# Working a three-helix minibinder across a bacterial Clp ATPase domain

The surface under study is a helical face of the target with an oily groove, ringed by charged side chains and edged by loops. The target is the Clp ATPase C-terminal domain-containing protein from Bacteria, and the sequence used may be one domain of it. Clp ATPases are ATP-driven machines that unfold other proteins. Every structure and every binding outcome below is computed, not measured at the bench.

Target sequence: MAKPADLIPEMQGRFPIRVELKDLTEDDFVRILLEPKNALTKQYTALMGTEGVKVKFEKSAVREVARVAAEVNSRTQNIGARRLHTVMERLFEEVSFEAPEMEGVSVKIDAAYVKQRLADIVKDEDLSRYIL

The binder is a 75-residue minibinder with three helices.

Starting binder sequence: GERQEAAFELFIDLIDAAYEAMWRIVLEALRELGSGGRSRRSARREAFRMMRQRPPPVDEIFDEAWEVLQALREQ

Computed backbone of the complex, before any changes:
Amino acid sequence: MAKPADLIPEMQGRFPIRVELKDLTEDDFVRILLEPKNALTKQYTALMGTEGVKVKFEKSAVREVARVAAEVNSRTQNIGARRLHTVMERLFEEVSFEAPEMEGVSVKIDAAYVKQRLADIVKDEDLSRYIL
Amino acid sequence: GERQEAAFELFIDLIDAAYEAMWRIVLEALRELGSGGRSRRSARREAFRMMRQRPPPVDEIFDEAWEVLQALREQ
């Protein structure tokens, strides 16, 4: 089935002039992380749930992911949020690897956890381009 | 403004279409790999690998939606 985006006339090979493109803000990324029906936070929560792991995001954690995404986006010539799934994959790398041994465990994702897991991407511009 | 919020909500809907496509790839991979007797961990890891290697045109859809949003928001 074609999606609504496939039917928008402006997107069928016709592009407006890109004179004043603006970066997504941290607040925009918070909304992108939470509001879509299939938001990445919901997807990863569901995936960990298949292993019996309950994941809970603190508000501060979502804000911190959004901050990292906005910072990386500003340094990589405004590629938007298209690599947000890679950021989330990096964030969940350890929990995902250990999940089969964590059935019945609850994992709280707070800002400190996010900072620890994403610190190398934030500090190293070359690494962020290579990984993301 | 109400028009700016409505434009961003349209942007969110377009992004959601891309996320739905990604989620479908993951679910399809889990079904196929699981049917081969593979463990849940192995199937899940492979599904993520497949998503990174064979993404849908999510990036193009997102970029086009972003350009539309910027054009609609003008000034």

In the starting model, binder helix 1 does much of the covering. Its F11, I12 and I15 gather around the target's I32, while Y19 and W23 continue along the target's L40, Q43, A46 and L47. Helix 2 brings R44 and R52 to the target's acids E51 and E89. Helix 3 sets F62 and D63 by the target's R82, and W66 by its K22, D23 and L24. This is the first working design; each mutant below is compared with the working design of its moment.

## F62L

F62 is on binder helix 3, where its ring rests against the target's G80, A81 and R82. The mutation replaces the ring with leucine's smaller, branched chain, still oily.

The modelled complex suggests that F62L, versus the working design, loosens binding to the target. The working design stays as it is. The model gives no dependable placement for L62, so its new contacts cannot be read. Loss of the flat aromatic surface is a plausible reason.

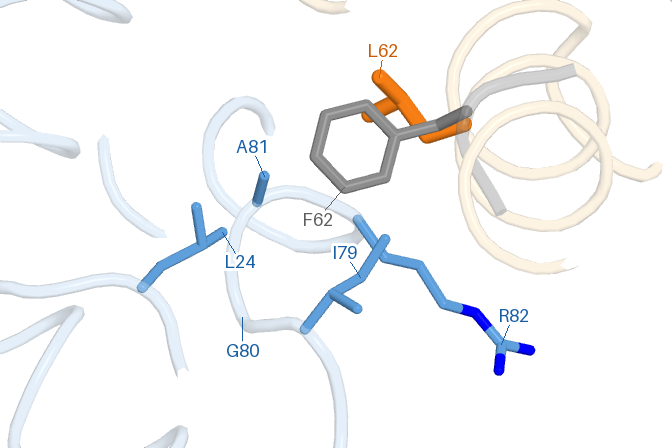
Close-up of F62L near target residues L24, G80, A81 and R82, with the old side chain gray, the new one orange and the target's residues blue. These views use one predicted model apiece and draw its polar contacts as dashes; some don't hold up in repeat predictions, and the text doesn't count them.

## I12V

I12 is in the middle of binder helix 1, against the target's I32, E35 and P36. Valine keeps the branched, oily character but is one carbon shorter.

Flagging I12V: predicted to be looser than the working design, which keeps I12. V12 has no reliable modelled position. The likely reason is size, since valine has less surface to fill the space beside I32.

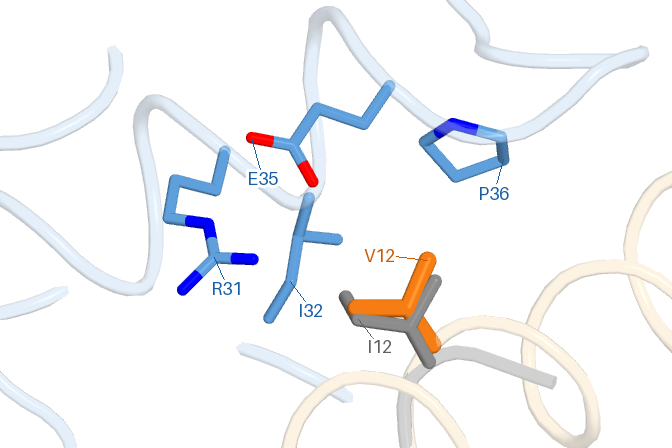
Close-up of I12V beside target residues R31, I32, E35 and P36.

## D63Y

D63, one turn into the helix 3 contact, forms a salt bridge with the target's R82. The mutation trades a small acid for a large, uncharged aromatic ring.

The D63Y variant of the binder is predicted to lose affinity, and D63 stays. Where Y63 settles is unclear in the model. Tyrosine carries no negative charge at this position, so it cannot replace the salt bridge to R82, which probably accounts for the loss.

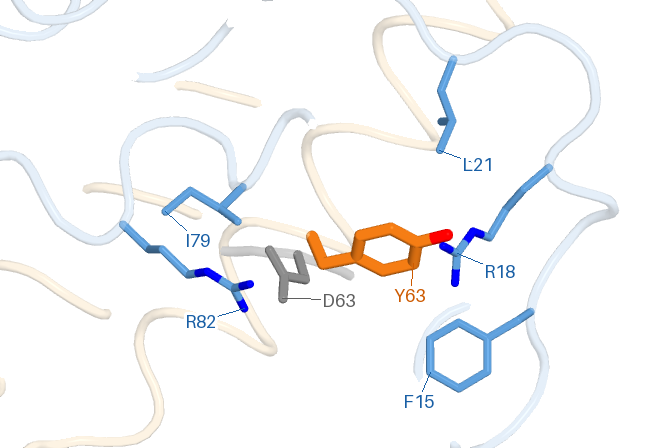
Close-up of D63Y, with the variant laid onto the earlier design's pose, near target residues R18, L21 and R82.

## F8Y

F8 is near the start of binder helix 1 and lies on the target's D28 and R31. The mutation keeps the ring and adds a hydroxyl group.

For F8Y, predicted affinity for the target relative to the working design falls. F8 is retained. The model does not fix Y8 well enough to list its contacts. The ring is still there, so the added polar group is the likelier problem.

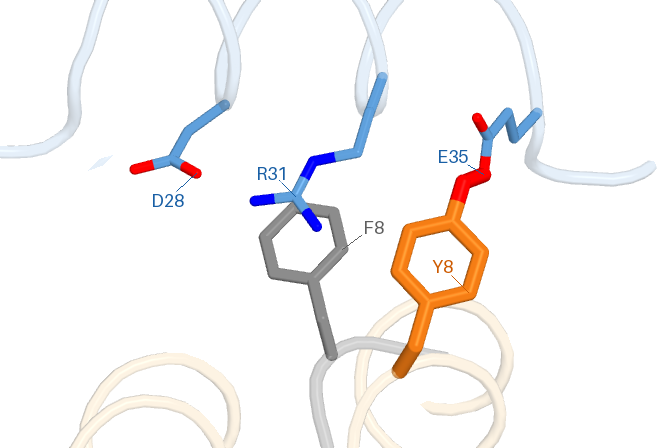
Close-up of F8Y with target residues D28, R31 and E35.

## E64G

E64 is on helix 3 beside D63 but makes no steady contact with the target. Glycine removes its side chain and its charge.

Binding is evaluated computationally for E64G, which is predicted neither to help nor to hurt. With no gain to carry forward, the working design keeps E64. G64 also has no steady target contact, although the modelled pose shifts. A side chain that was not engaging the target probably has little to lose.

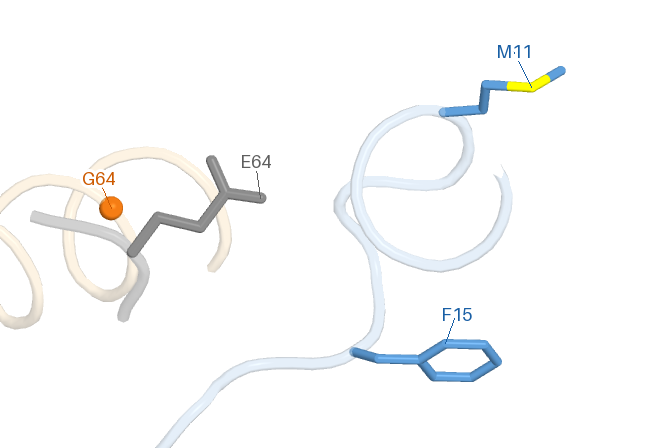
Close-up of E64G with target residues M11 and F15.

## E5D

E5, in the first turns of binder helix 1, forms a salt bridge with the target's R31. Aspartate has the same negative charge on a shorter side chain.

The modelled complex suggests that E5D, versus the working design, loosens binding. E5 stays. D5 has no trustworthy modelled placement. Since the charge is unchanged, the shorter reach towards R31 is the probable cause.

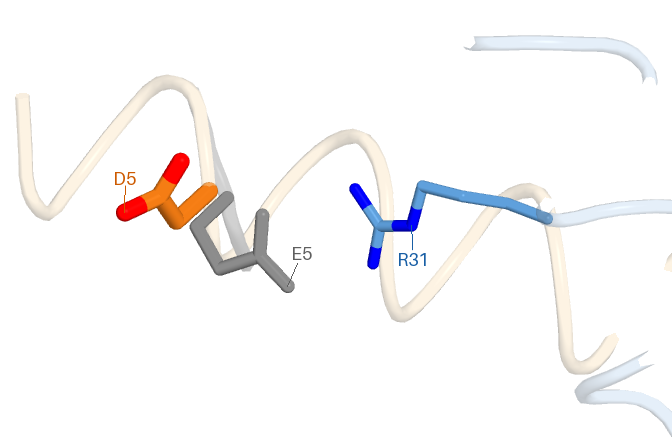
Close-up of E5D beside target residue R31.

## I12L

This mutant returns to position 12, where isoleucine touches the target's I32, E35 and P36. Leucine has the same number of carbons but branches farther from the backbone.

Flagging I12L: predicted to be tighter than the working design. L12 is carried forward. It now rests on the target's R31, I32 and E35, giving up P36 for R31. The pose shifts too, and two contacts disappear elsewhere: the salt bridge from R52 to the target's E89, and W66 against its K22. The gain therefore comes despite some losses. Leucine's full size and different branching may suit this spot better than either isoleucine or the shorter valine.

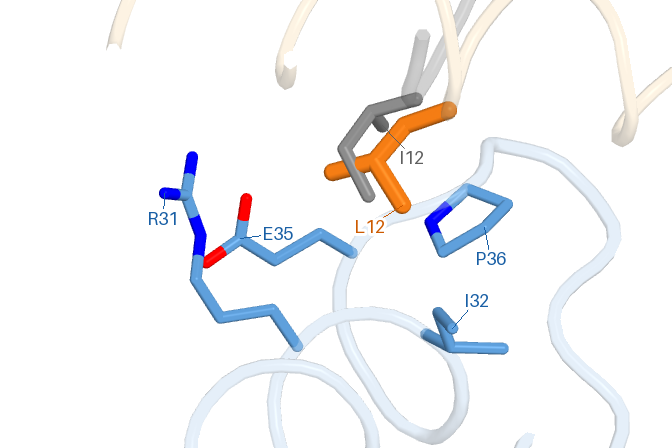
Close-up of I12L beside target residues R31, I32, E35 and P36.

## E9R

E9 is on binder helix 1 and only grazes the target's R31. Arginine reverses the charge and lengthens the side chain.

The E9R variant of the binder is predicted to gain affinity, and R9 joins L12 in the working design. R9 lies close to the target's R31, a pairing of like charges that should be unfavourable, but it also forms a salt bridge with the target's E35. That new attraction may outweigh the repulsion.

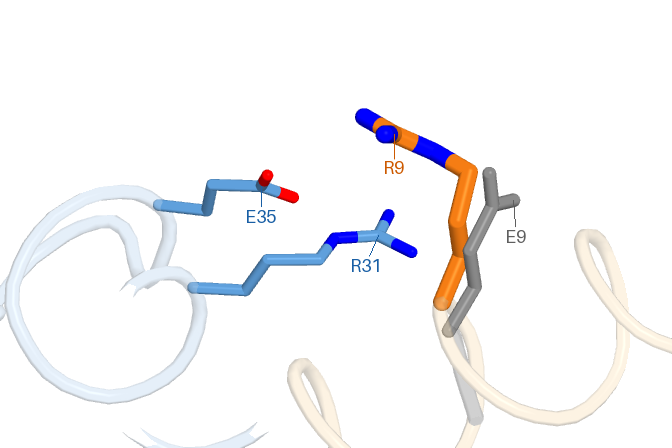
Close-up of E9R between target residues R31 and E35.

## D63G

D63 still holds its salt bridge with the target's R82. Here glycine removes the side chain altogether.

For D63G, predicted affinity relative to the working design falls by a wide margin. D63 remains. G63 has only a slight touch on R82, and the pose shifts. The binder's A7, L10 and E20 pick up the target's V19, F15 and N38, while D16 loses N38 and Y19 loses I32 and P36. Like tyrosine, glycine cannot supply the negative charge facing R82, which is the simplest explanation for both results.

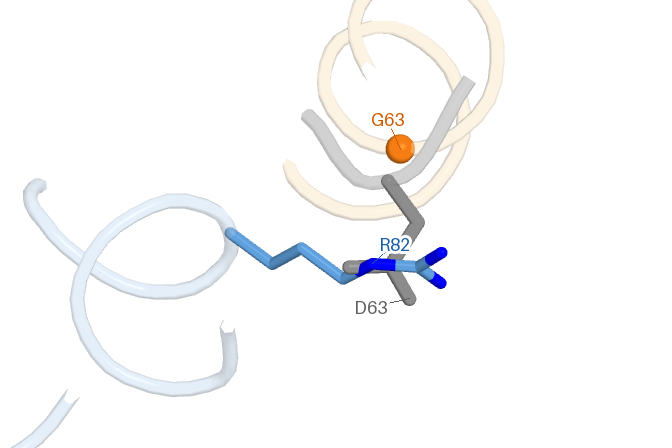
Close-up of D63G near target residue R82, with the old binder laid onto the new pose.

## W23T

W23 is in the later part of binder helix 1, against the target's Q43 and A46. Threonine is much smaller, partly polar and has no ring.

Binding is evaluated computationally for W23T, which is predicted to hurt binding badly. W23 is kept. T23 merely brushes Q43, and the pose shifts. Y19 loses the target's I32 and V58 loses its R82, while L14 and V68 find new contacts at the target's P4 and M11. The likely cause is the loss of a broad aromatic surface.

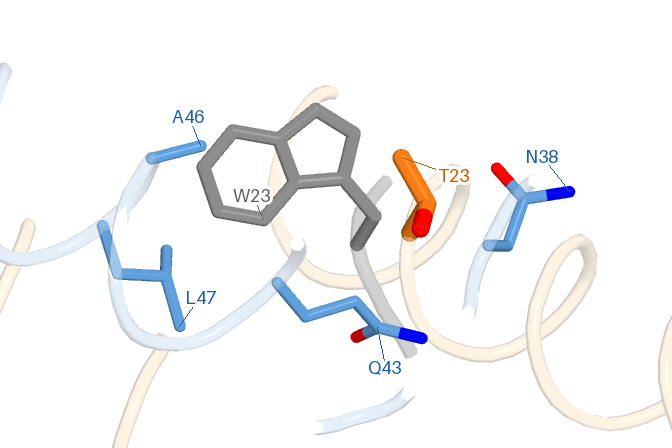
Close-up of W23T with target residues N38, Q43, A46 and L47.

## M22S

M22, next to W23 on helix 1, lies against the target's H85. Serine is shorter and polar.

The modelled complex suggests that M22S, versus the working design, greatly loosens binding. M22 stays. S22 has no steady target contact, and the pose shifts. Y19 loses the target's I32 and its backbone hydrogen bond to Q43, and D16 loses N38; Y19 gains A39 and F48 gains the target's M48. Serine is probably too short and too polar to replace methionine's oily reach to H85.

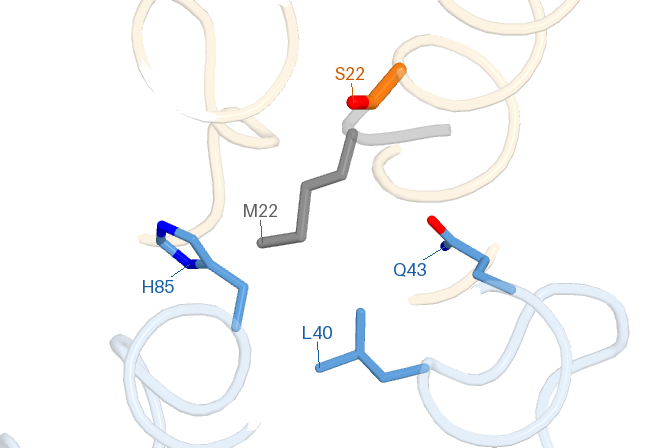
Close-up of M22S with target residues L40, Q43 and H85.

## W23F

W23 again starts against the target's Q43 and A46. Phenylalanine keeps an aromatic ring but is smaller than tryptophan.

Flagging W23F: predicted to be indistinguishable from the working design, which therefore keeps W23. F23 rests on the target's Q43 and L47. E20 gains N38, and R44 loses L47. Set beside W23T, this suggests that an oily aromatic ring matters here more than tryptophan's extra size.

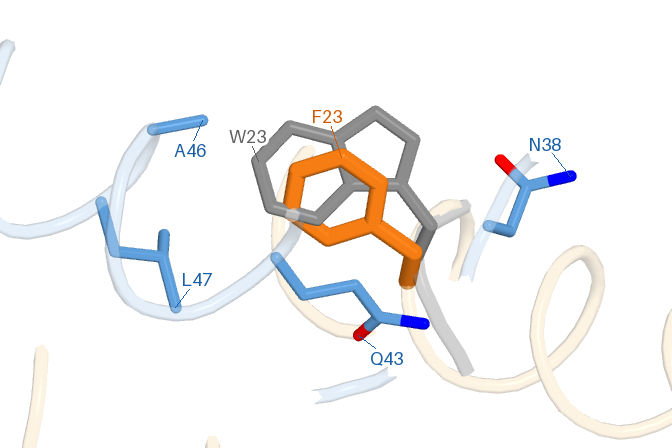
Close-up of W23F with target residues N38, Q43, A46 and L47.

## F8D

F8 continues to cover the target's D28 and R31. Aspartate replaces its oily ring with a short, negatively charged side chain.

The F8D variant of the binder is predicted to lose a great deal of affinity. F8 stays. D8 has no dependable modelled position. An acid here gives up the ring's oily surface and brings negative charge towards the target's D28, a likely reason for the drop even with R31 nearby.

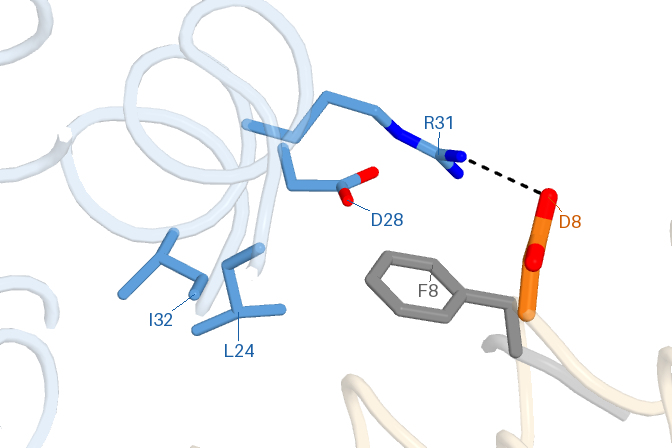
Close-up of F8D with target residues L24, D28, R31 and I32.

## W66F

W66 is on helix 3, against the target's L21, D23 and L24. Phenylalanine is a smaller ring and lacks tryptophan's polar NH group.

For W66F, predicted affinity relative to the working design rises. F66 is carried forward with L12 and R9. It sits against the target's L24 and N78. Elsewhere, F8 gains I32, Q70 gains L21, and D59 gains a backbone hydrogen bond to R82, but R9 loses its salt bridge with E35. A more compact ring may fit better beside L24, though the changes elsewhere could contribute.

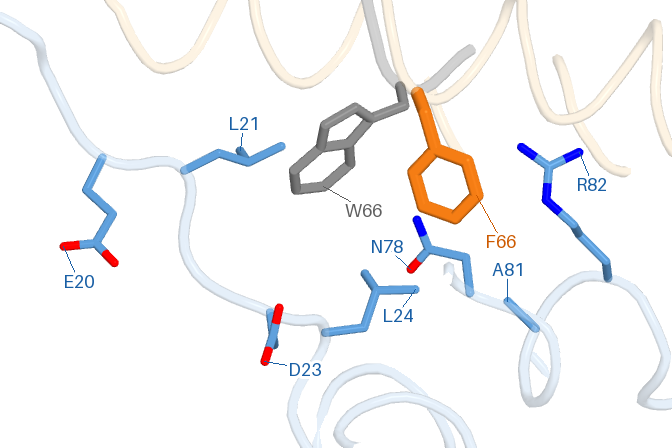
Close-up of W66F with target residues L21, D23, L24 and N78.

## F8M

F8 now touches the target's D28, R31 and I32. Methionine is oily and flexible, but not aromatic.

Binding is evaluated computationally for F8M, which is predicted to hurt binding severely. F8 stays. M8 keeps D28 and R31 but loses I32; L12 gains P36, and R41 gains F97. Oiliness alone does not seem to be enough at this position, and the missing ring is the likely reason.

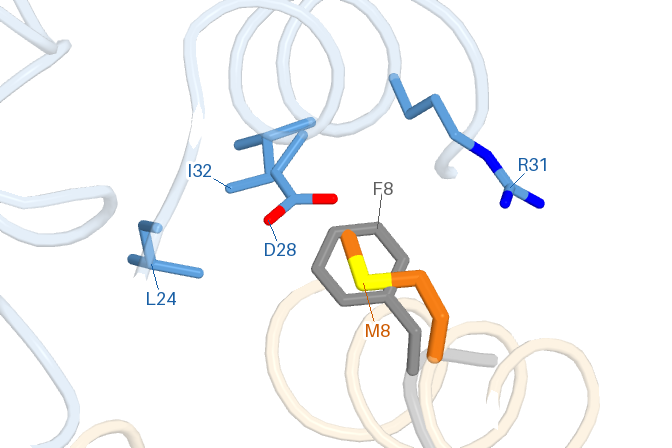
Close-up of F8M with target residues L24, D28, R31 and I32.

## E20A

E20 is on binder helix 1, just grazing the target's N38. Alanine removes the acid and most of the side chain.

The modelled complex suggests that E20A, versus the working design, loosens binding. E20 is retained. A20 still grazes N38. R44 exchanges its salt bridge with the target's E89 for one with E51 and adds a hydrogen bond to the backbone of S96, while F48 gains Y44. These contacts do not explain the loss.

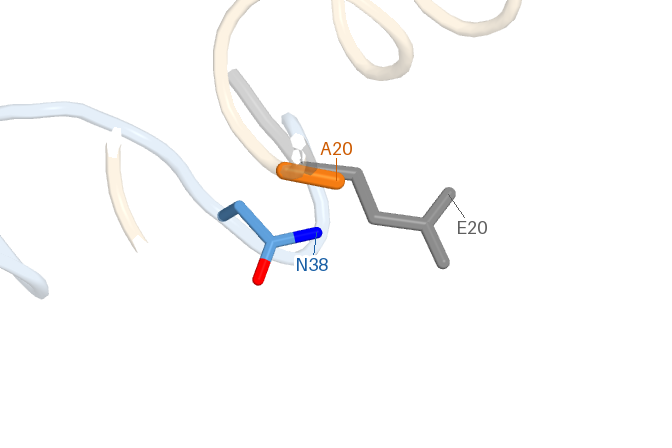
Close-up of E20A beside target residue N38.

## The final working design

The best design carries I12L, E9R and W66F. It is predicted to bind far better than the starting binder; whether it binds in reality is unknown.

Final binder sequence: GERQEAAFRLFLDLIDAAYEAMWRIVLEALRELGSGGRSRRSARREAFRMMRQRPPPVDEIFDEAFEVLQALREQ

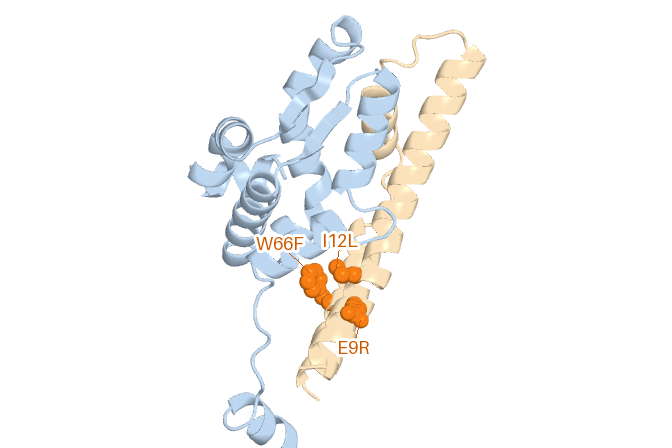
The whole final complex, with the target pale blue, the binder pale orange and the side chains that differ from the start shown as orange spheres.

## What this target wants from a binder

The predictions favor an oily strip on helix 1, centred on the target's I32. Position 12 needs leucine; isoleucine ranks lower, and valine ranked below isoleucine. Position 8 needs phenylalanine, with no added hydroxyl, charge or flexible replacement. Position 22 favors methionine over serine, and position 23 needs an aromatic ring, with tryptophan and phenylalanine predicted equal. F11, I15 and Y19 complete this strip in the final model, but no mutation tests them.

Charge matters around the oily strip. Position 63 needs its acid to face the target's R82, and position 5 favors glutamate over the shorter aspartate to meet R31. Arginine at position 9 is favored over glutamate, but the reason is less certain: its salt bridge with E35 is absent from the final model, where it remains close to R31.

On helix 3, phenylalanine is favored at position 62 over leucine and at position 66 over tryptophan. Position 64 tolerates glycine. Position 20 favors glutamate over alanine for reasons the contacts leave open. The main things to avoid are shrinking or polarizing the oily contacts, and removing the acid that faces R82.